Designing a minibinder against a bacterial DUF2442 domain-containing protein

An acidic side chain is comfortable in water, and a protein that covers it usually has to replace the hydrogen bonds that water supplied. This site on a bacterial DUF2442 domain-containing protein posed that problem alongside another: its aspartates and loop backbone lay beside nonpolar side chains, so a single binder face had to meet both kinds of surface.

The target sequence was: MFPKVVQVVPMKDYTVYVYFEDGKIVCYDMKNMLDKEIFKPLKDISVFTDTCTVMNDTLAWDISGNRDACKCIDIDPDTLYELPYCKEKIA

The starting design, a 94-residue minibinder, was: SKLEEFVRRVESSGASVEVEEDDKLVKVIMRKGNKEVKLRIFKEGSHVHRYVYDIKTKEFLELKPINLPGNVVKGDVSDEDLEELINIVVEALQ

This is the structural model for those sequences.
């Protein structure tokens, strides 16, 4: 069974709390990824927080604004699922 | 099938290929040298997501969204688009 993300909560320090369908919660830190070309739009913190959503059953950013699954930025949920459990504290 | 042809073509380039599947998604995991390319192909829809990793460091190297008008799993992708997908994957594994 493949990991499925059901909720994401972006924070203003470029981290995201990621909630999986089976109850696992991880904290994904994007700070070191923002220099990669495809992640460049996320350097704008308002884009990072305001477009963050679940698409393709994973952490994604709907940068087109149209919920187009082919034009989003998304993160491989297998990579997210391998992160250690995170405490369920979000602001 | 188009998926079987894709797998055969990538294996011909010297990569190993593993296919995993659930009720909505097919994962194709391809490895050559220090590189791994992973495709997530939804059974509904027309897109394929590519993730490239360095096997030694497990570091994410690049993401390139691949927007296909057809579906490789359903087999309605054009031969031209299938060739483009093959070329993108083979190049990423070098």
């Amino acid at each position: 069974m493949f990991p499925k993300v059901v909720q994401v909560v972006p924070m203003k320090d470029y981290t995201v709390y990621v909630y999986f369908e089976d109850g696992k919660i991880v904290c994904y830190d994007m700070k070191n990824m923002l220099d990669k070309e495809i992640f460049k739009p996320l350097k704008d913190i308002s884009v990072f927080t305001d477009t963050c959503t679940v698409m393709n059953d994973t952490l994604a950013w709907d940068i087109s604004g149209n919920r187009d699954a082919c034009k989003c930025i998304d993160i491989d949920p297998d990579t997210l699922y391998e992160l250690p459990y995170c405490k369920e504290k979000i602001a | 099938s188009k998926l079987e042809e894709f797998v055969r073509r990538v294996e011909s380039s010297g990569a190993s290929v593993e296919v995993e599947e659930d009720d909505k998604l097919v994962k194709v995991i391809m490895r050559k040298g220090n590189k791994e390319v992973k495709l997530r192909i939804f059974k509904e829809g027309s897109h394929v997501h590519r993730y490239v990793y360095d096997i030694k460091t497990k570091e994410f190297l690049e993401l390139k969204p691949i927007n296909l008008p057809g579906n490789v799993v359903k087999g309605d992708v054009s031969d031209e688009d299938l060739e483009e997908l093959i070329n993108i994957v083979v190049e990423a594994l070098q």

The structures and binding effects described here, however plausible, were all computed rather than measured.

The binder presented a sheet of five strands. Residues from its first two strands and the loop between them surrounded target Phe2. The third and fourth strands faced target Asn56 and the acidic stretch containing Asp74, Asp76 and Asp78, while the fifth lay against target Met33, Ile38 and Phe39. A script chose the substitutions, all in the binder. Each mutant was built from, and compared with, the best design so far, called the working design.

The first mutant, Glu21Trp, was predicted to bind about as well as the starting design. Glutamate at this first-strand position only grazed target Phe2, and the much larger tryptophan did no more. An aromatic ring offers little unless it can lie against a partner. The substitution was not kept.

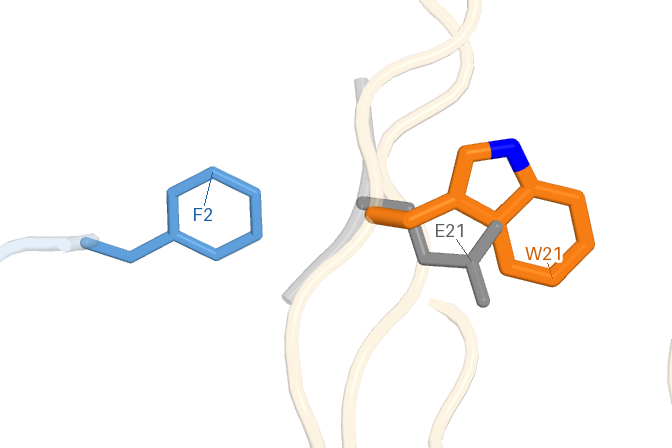
Binder Glu21Trp is shown near target Phe2, with the old side chain gray, the new one orange and the target blue. These views use one predicted model apiece and draw its polar contacts as dashes; some don't hold up in repeat predictions, and the text doesn't count them.

Phe60Leu was predicted to be tolerated, without benefit. On the fifth strand, phenylalanine had rested against target Met33 and Phe39, whereas leucine met target Ile38 instead. One nonpolar contact seemed to compensate for another, and the working design stayed as it was.

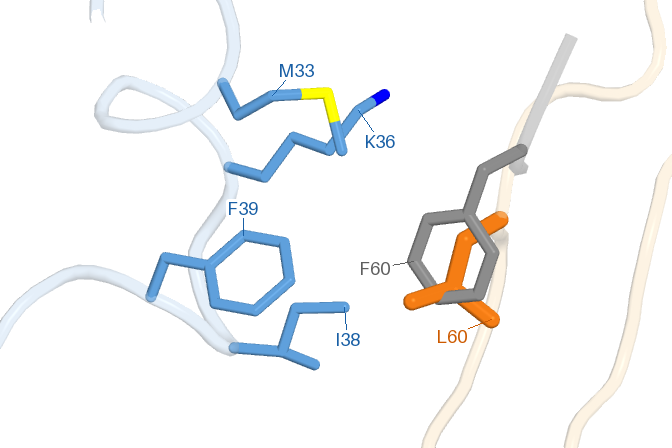
Binder Phe60Leu is shown with target Met33, Lys36, Ile38 and Phe39.

The mutant combining Lys27Phe, Pro65Tyr and Asn67Trp was less likely to bind, by the model, and was dropped. Binder Lys27 had lain against target Phe2 while forming a salt bridge with target Asp78, and the two fifth-strand residues had sat near target Cys70. No reliable bound arrangement emerged. The lost charge pair or the added bulk could have been responsible.

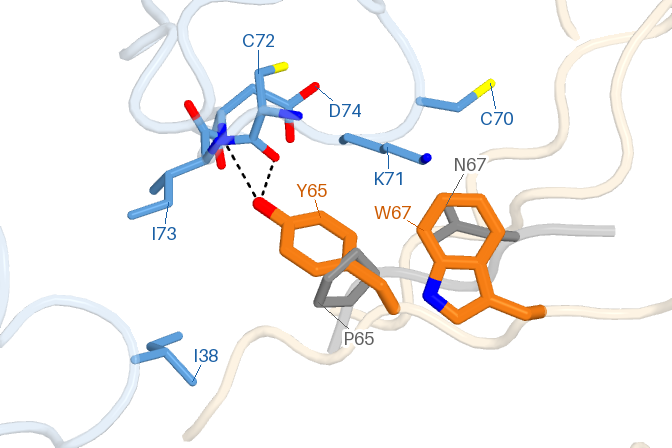
Binder Pro65Tyr and Asn67Trp appear with target Ile38 and the target loop from Cys70 to Asp74.

Together, Leu63Pro, Ile88Glu and Val90Leu were computed to be neutral. Binder Leu63, on the fifth strand, had touched target Ile38 and Asp74; proline touched target Ile38 and Phe39. The other two positions, in the second helix, made no lasting contact with the target. Proline often disturbs strands, yet this combination showed no net cost. With no gain either, it was set aside.

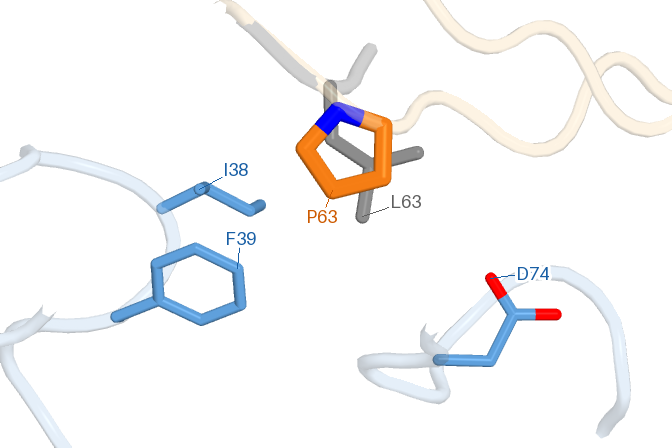
Binder Leu63Pro is drawn beside target Ile38, Phe39 and Asp74.

Leu25Gly with Asn67Tyr was predicted to be severely damaging. Binder Leu25, on the second strand, had helped enclose target Phe2, and binder Asn67 had touched target Cys70. The mutant could not be placed with confidence and was discarded. Glycine removes a nonpolar side chain and tends to loosen a strand, although an aromatic ring at binder position 67 was again a possible culprit.

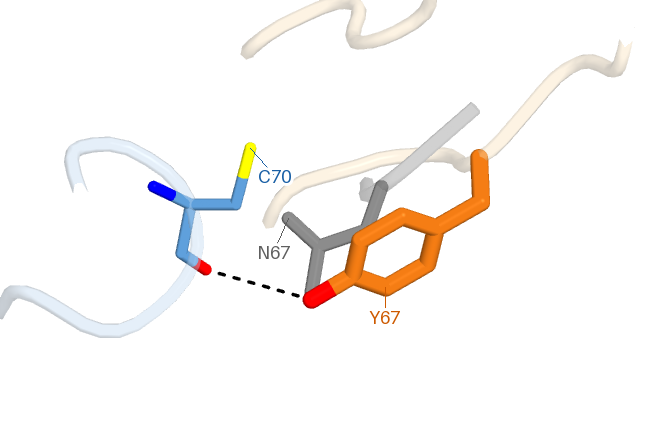
Binder Asn67Tyr is shown with target Cys70.

By the model, Glu20Ala, Arg40Trp and His47Asn together made binding much less likely. Binder Glu20 had touched target Phe2, and binder His47 had touched target Cys70. From the third strand, binder Arg40 had hydrogen-bonded to the backbone of target Asn56 and leaned on target Pro77. Tryptophan lacks arginine's charge and flexible reach, which may have mattered, but there was no dependable complex to inspect. None of the three was retained.

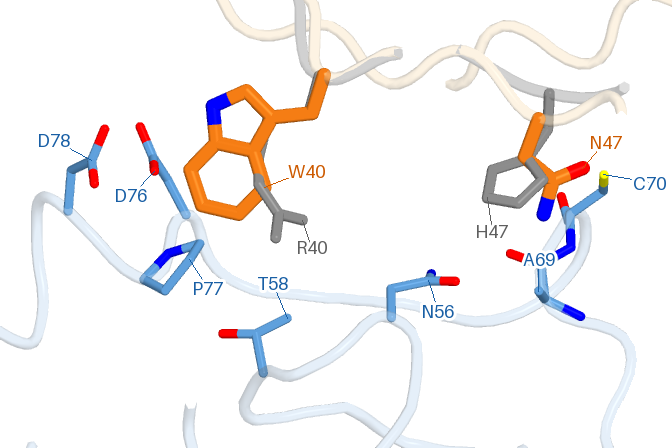
Binder Arg40Trp and His47Asn, overlaid on the earlier pose, appear with target residues including Asn56, Cys70 and Pro77.

The mutant carrying Phe42Ser and Leu61Pro was predicted to bind more weakly and was rejected. Binder Phe42, on the third strand, had covered target Asn56, a contact the small serine did not maintain. Binder position 61 had no consistent partner before or after. Elsewhere, binder Lys24 lost its salt bridge to target Asp57, binder Arg40 its bond to the target backbone, and binder His47 its contact with target Cys70. Either the missing ring or a proline-distorted fifth strand might have loosened this region.

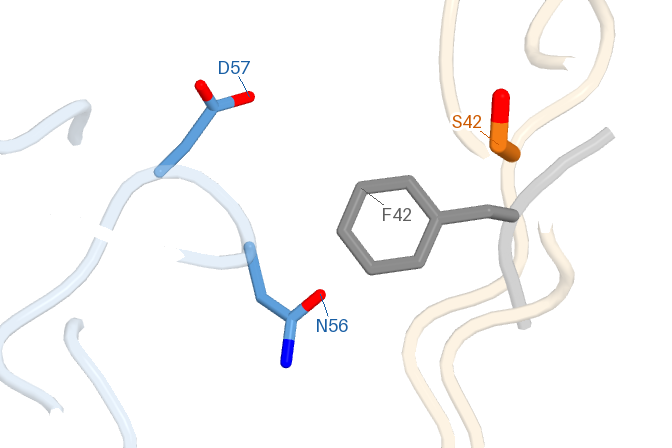
Binder Phe42Ser is drawn with target Asn56 and Asp57.

Glu20Phe with Leu63Met was predicted to bind more tightly, and this mutant became the working design. On the first strand, phenylalanine met target Phe2 as glutamate had, plausibly giving that ring a more suitable, nonpolar neighbor. Methionine kept the contact with target Asp74 but left target Ile38. Binder His49 also moved its hydrogen bond from target Asn56 to the backbone of target Ala69, and binder Lys27 gained one to the backbone of target Met1. Neither substitution was tested alone, so the credit belonged to the pair.

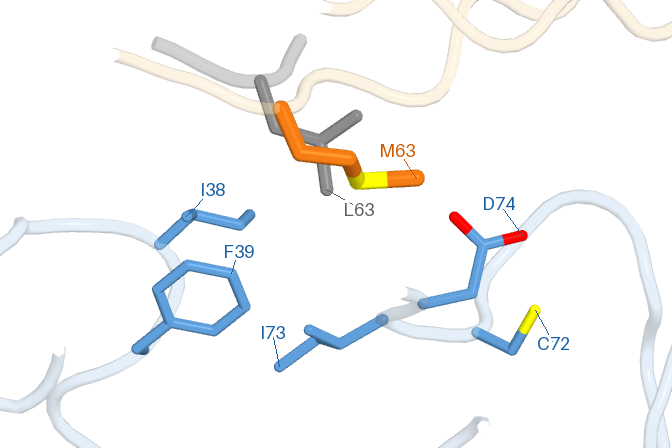
Binder Leu63Met is shown among target Ile38, Phe39, Cys72, Ile73 and Asp74.

The combination of Glu21Ile, Arg40Lys and Tyr51Phe was computed to be highly unfavorable and was not adopted. Binder Glu21 had been marginal to the interface, but binder Tyr51, on the fourth strand, had hydrogen-bonded to target Asp74. Phenylalanine lacks the necessary hydroxyl, and lysine keeps arginine's charge without its broad hydrogen-bonding group. No convincing complex formed in the model, suggesting that even conservative substitutions could be costly here.

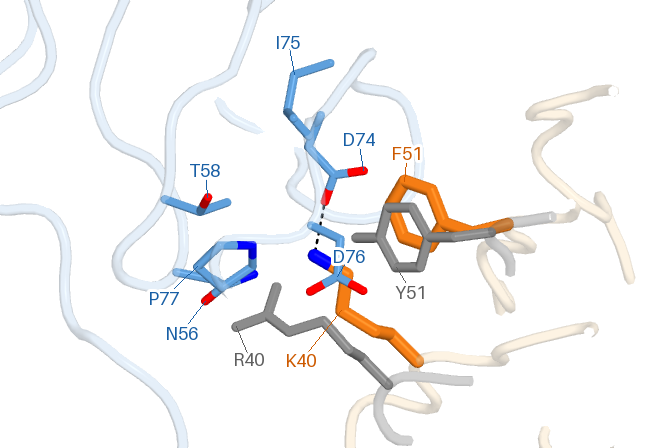
Binder Arg40Lys and Tyr51Phe appear with target residues including Asn56, Asp74, Asp76 and Pro77.

On its own, Glu62Asp was predicted to be advantageous, and it was carried forward. Glutamate on the fifth strand had made no stable target contact, and the shorter aspartate merely brushed target Ile38. Binder Met63 gained a contact with target Ile73 and binder Lys38 settled against target Asp76, while the bond to target Met1 disappeared. The aspartate's own contacts did not explain the gain, which may have been indirect.

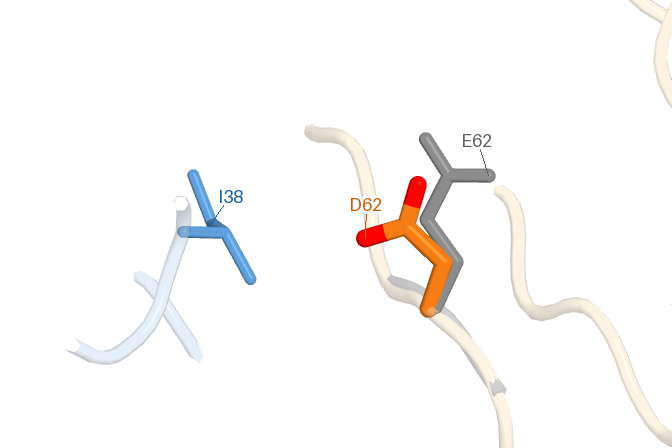
Binder Glu62Asp is shown near target Ile38.

A mutant with Phe42Met, Phe60Val and Asp62Ser was predicted to bind far more weakly and was discarded. Methionine preserved the contact with target Asn56, while serine had no regular partner. Binder Phe60 had by now been resting on target Met33, Phe39 and Ile75; valine gave these up and made only a backbone hydrogen bond to target Lys36. Losing that nonpolar packing was a likely cost, although the substitution at binder position 62 also removed the newly adopted aspartate.

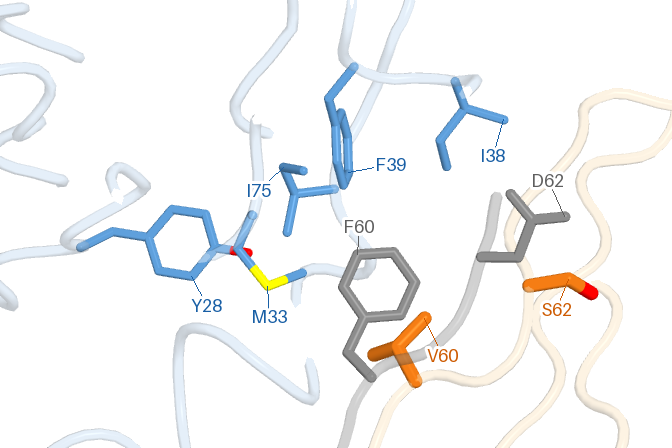
Binder Phe60Val and Asp62Ser are drawn with target Tyr28, Met33, Ile38, Phe39 and Ile75.

Phe60Leu was then tried in the updated working design, where it was computed to be unfavorable. Leucine reached target Met33 and Phe39 but not Ile75, and a new salt bridge between binder Arg40 and target Asp74 did not make up the difference. Phenylalanine stayed. In the starting design, where this substitution had been neutral, the ring had not engaged target Ile75, so it may since have acquired more to lose.

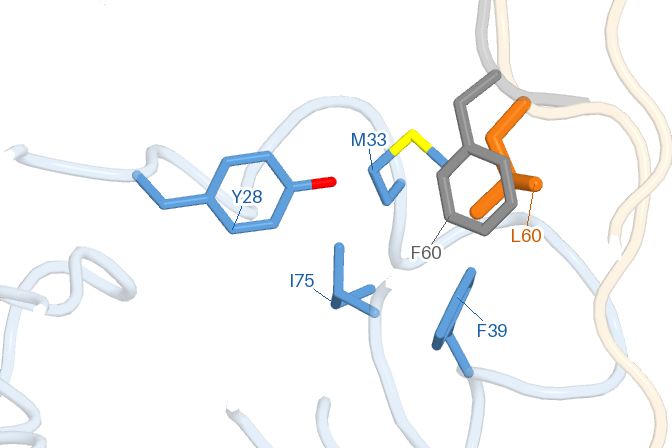
Binder Phe60Leu appears with target Tyr28, Met33, Phe39 and Ile75.

Lys38Gln, Phe60His and Leu61Phe were jointly predicted to be very damaging and were not kept. On the third strand, glutamine still touched target Asp76 but could not reproduce lysine's salt bridges to target Asp76 and Asp78. Histidine set a more polar ring against target Met33 and Phe39, and binder position 61 still only skimmed target Lys36. The binder shifted, and its His49 lost the bonds to target Ala69 and Asp74. Poorer matching of both the acidic and nonpolar surfaces probably contributed.

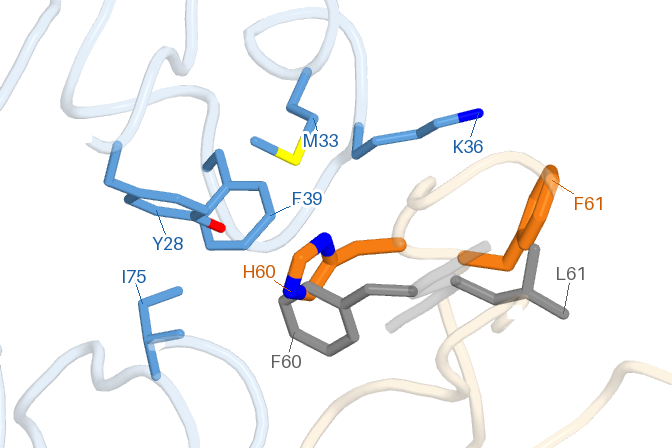
Binder Phe60His and Leu61Phe are shown with target Tyr28, Met33, Lys36, Phe39 and Ile75.

With Arg40Phe and Asp62Trp, the design was much less likely to bind, by the model, and the pair was dropped. Phenylalanine could not supply arginine's hydrogen bond to the backbone of target Asn56, and tryptophan added bulk where aspartate had scarcely reached target Ile38. The binder's placement was uncertain. All three mutants lacking binder Arg40 had fared very poorly, though each carried other substitutions.

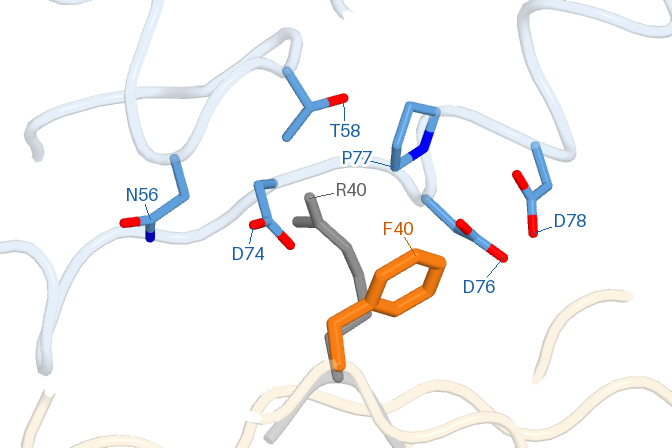
Binder Arg40Phe, superimposed on the earlier pose, is shown with target residues including Asn56, Asp74 and Pro77.

Asp22Asn left predicted binding essentially unchanged and was not adopted. Both side chains touched target Phe2 from the loop after the binder's first strand. They are similar in shape, so the negative charge appeared to matter little there.

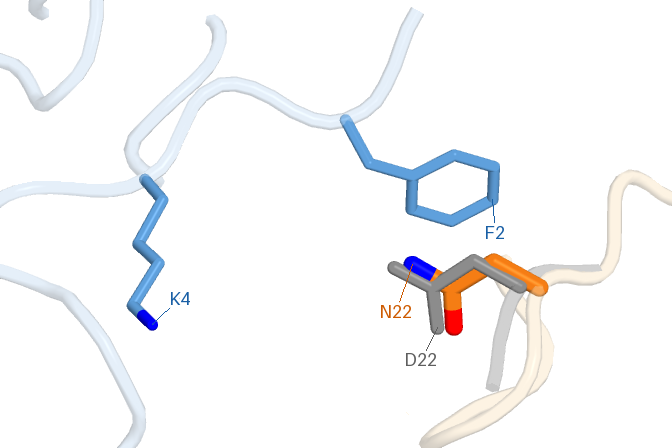
Binder Asp22Asn is drawn beside target Phe2 and Lys4.

His49Glu was computed to be strongly unfavorable and was rejected. From the fourth strand, histidine had hydrogen-bonded to target Asp74 and the backbone of target Ala69. With glutamate, no trustworthy complex was found. A carboxylate cannot donate hydrogen bonds and would repel a nearby aspartate, a likely explanation for so large an effect from a single substitution.

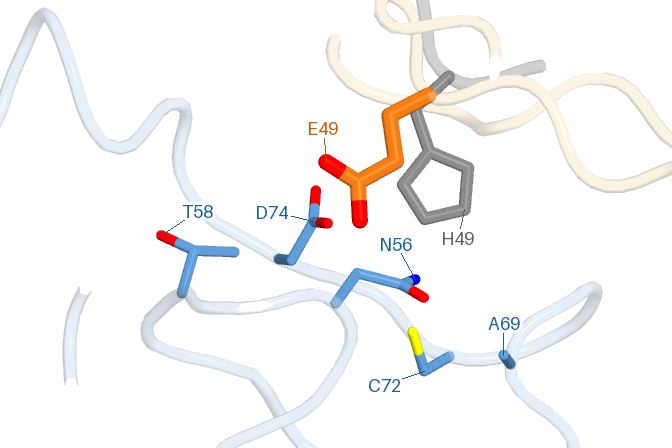
Binder His49Glu, placed on the earlier pose, appears with target Asn56, Thr58, Ala69, Cys72 and Asp74.

The mutant pairing His49Pro with Glu83Lys was predicted to bind more weakly. Proline, which also cannot donate a hydrogen bond, lay against target Ile38 in a shifted complex, while binder position 83 in the second helix remained out of contact. Binder Arg40 and Arg50 formed salt bridges to target Asp74, but binder Asp22 left target Phe2 and binder Lys24 left target Asp57. The new arrangement apparently did not repay these losses, and the working design stood.

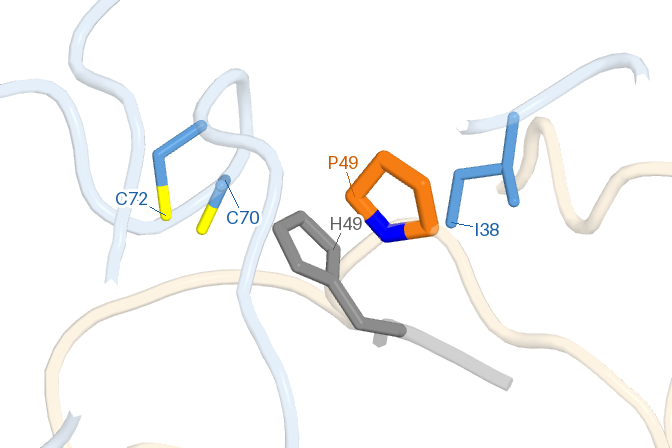
Binder His49Pro is shown with target Ile38, Cys70 and Cys72, with the old binder overlaid on the new pose.

Leu25Met with Glu59His was predicted to be tolerated but offered no advantage, so it was not retained. Methionine took over leucine's contact with target Phe2, as a similarly sized nonpolar residue might. Histidine on the fifth strand gave up glutamate's salt bridge to target Lys36. That pairing was perhaps dispensable, or was offset by a new one between binder Arg40 and target Asp74.

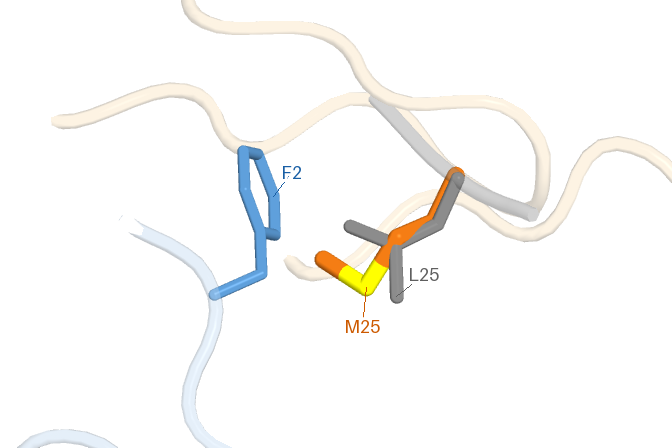
Binder Leu25Met is drawn with target Phe2.

His49Lys, Val72Ile and Ile88Leu together were computed to be favorable, and all three entered the working design. Lysine kept histidine's hydrogen bond to the backbone of target Ala69, added bonds to the backbones of target Cys70 and Cys72, and formed a salt bridge with target Asp74. Binder positions 72, in a loop, and 88, in the second helix, had no persistent target contacts, and binder Glu59 lost its pairing with target Lys36. An ammonium group suits a cluster of carbonyl oxygens beside a carboxylate, so this chemistry offered a plausible explanation, though its effect was not separated from those of the other substitutions.

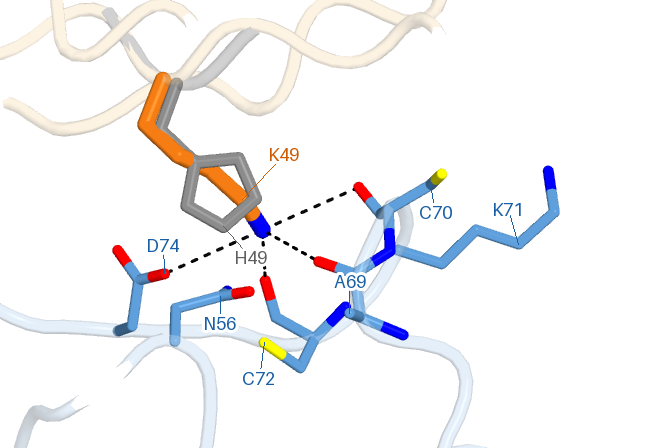
Binder His49Lys is shown with target Asn56, Ala69, Cys70, Lys71, Cys72 and Asp74.

That mutant was the best overall and was predicted to bind far more tightly than the starting design, with a confidently modelled interface. It carried Glu20Phe, His49Lys, Glu62Asp, Leu63Met, Val72Ile and Ile88Leu.

Its sequence was: SKLEEFVRRVESSGASVEVFEDDKLVKVIMRKGNKEVKLRIFKEGSHVKRYVYDIKTKEFLDMKPINLPGNIVKGDVSDEDLEELINLVVEALQ

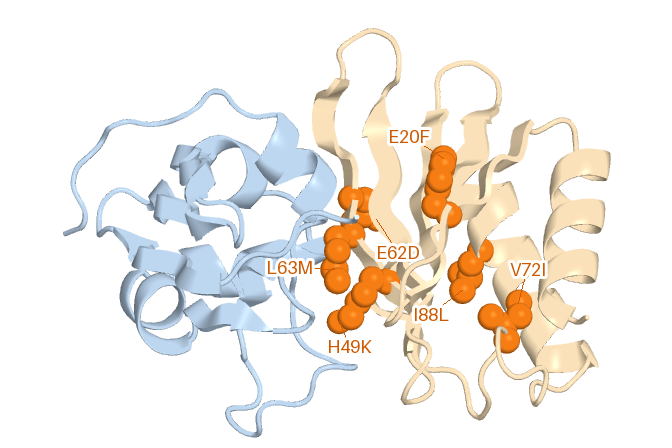
The whole final complex is shown with the target pale blue, the binder pale orange and the side chains that differ from the start as orange spheres.

The predictions favored a binder that met the target's acidic stretch and loop backbone with positive charges and hydrogen-bond donors. In the best design, binder Lys49 and Tyr51 engaged target Asp74, binder Lys38 paired with target Asp76 and Asp78, and binder Lys27 also reached target Asp78. Binder Arg40 and Phe42 met target Asn56. Binder Tyr53 bonded to target Asp76 and Thr79, although it was never varied.

Around this polar center, the predictions favored substantial nonpolar side chains: binder Phe20 and a leucine or methionine at position 25 against target Phe2, binder Phe60 across target Met33, Phe39 and Ile75, and binder Met63 against target Ile38, Phe39 and Ile73. Aspartate was preferred to glutamate at binder position 62, for unclear reasons. The clearest things to avoid were an acid at binder position 49 and, once its ring reached target Ile75, a smaller replacement for binder Phe60. Combined mutants also argued, less directly, against removing binder Lys27, Lys38, Arg40 or the Tyr51 hydroxyl, against very small residues at binder positions 25 and 42, and against large aromatic rings at binder position 67.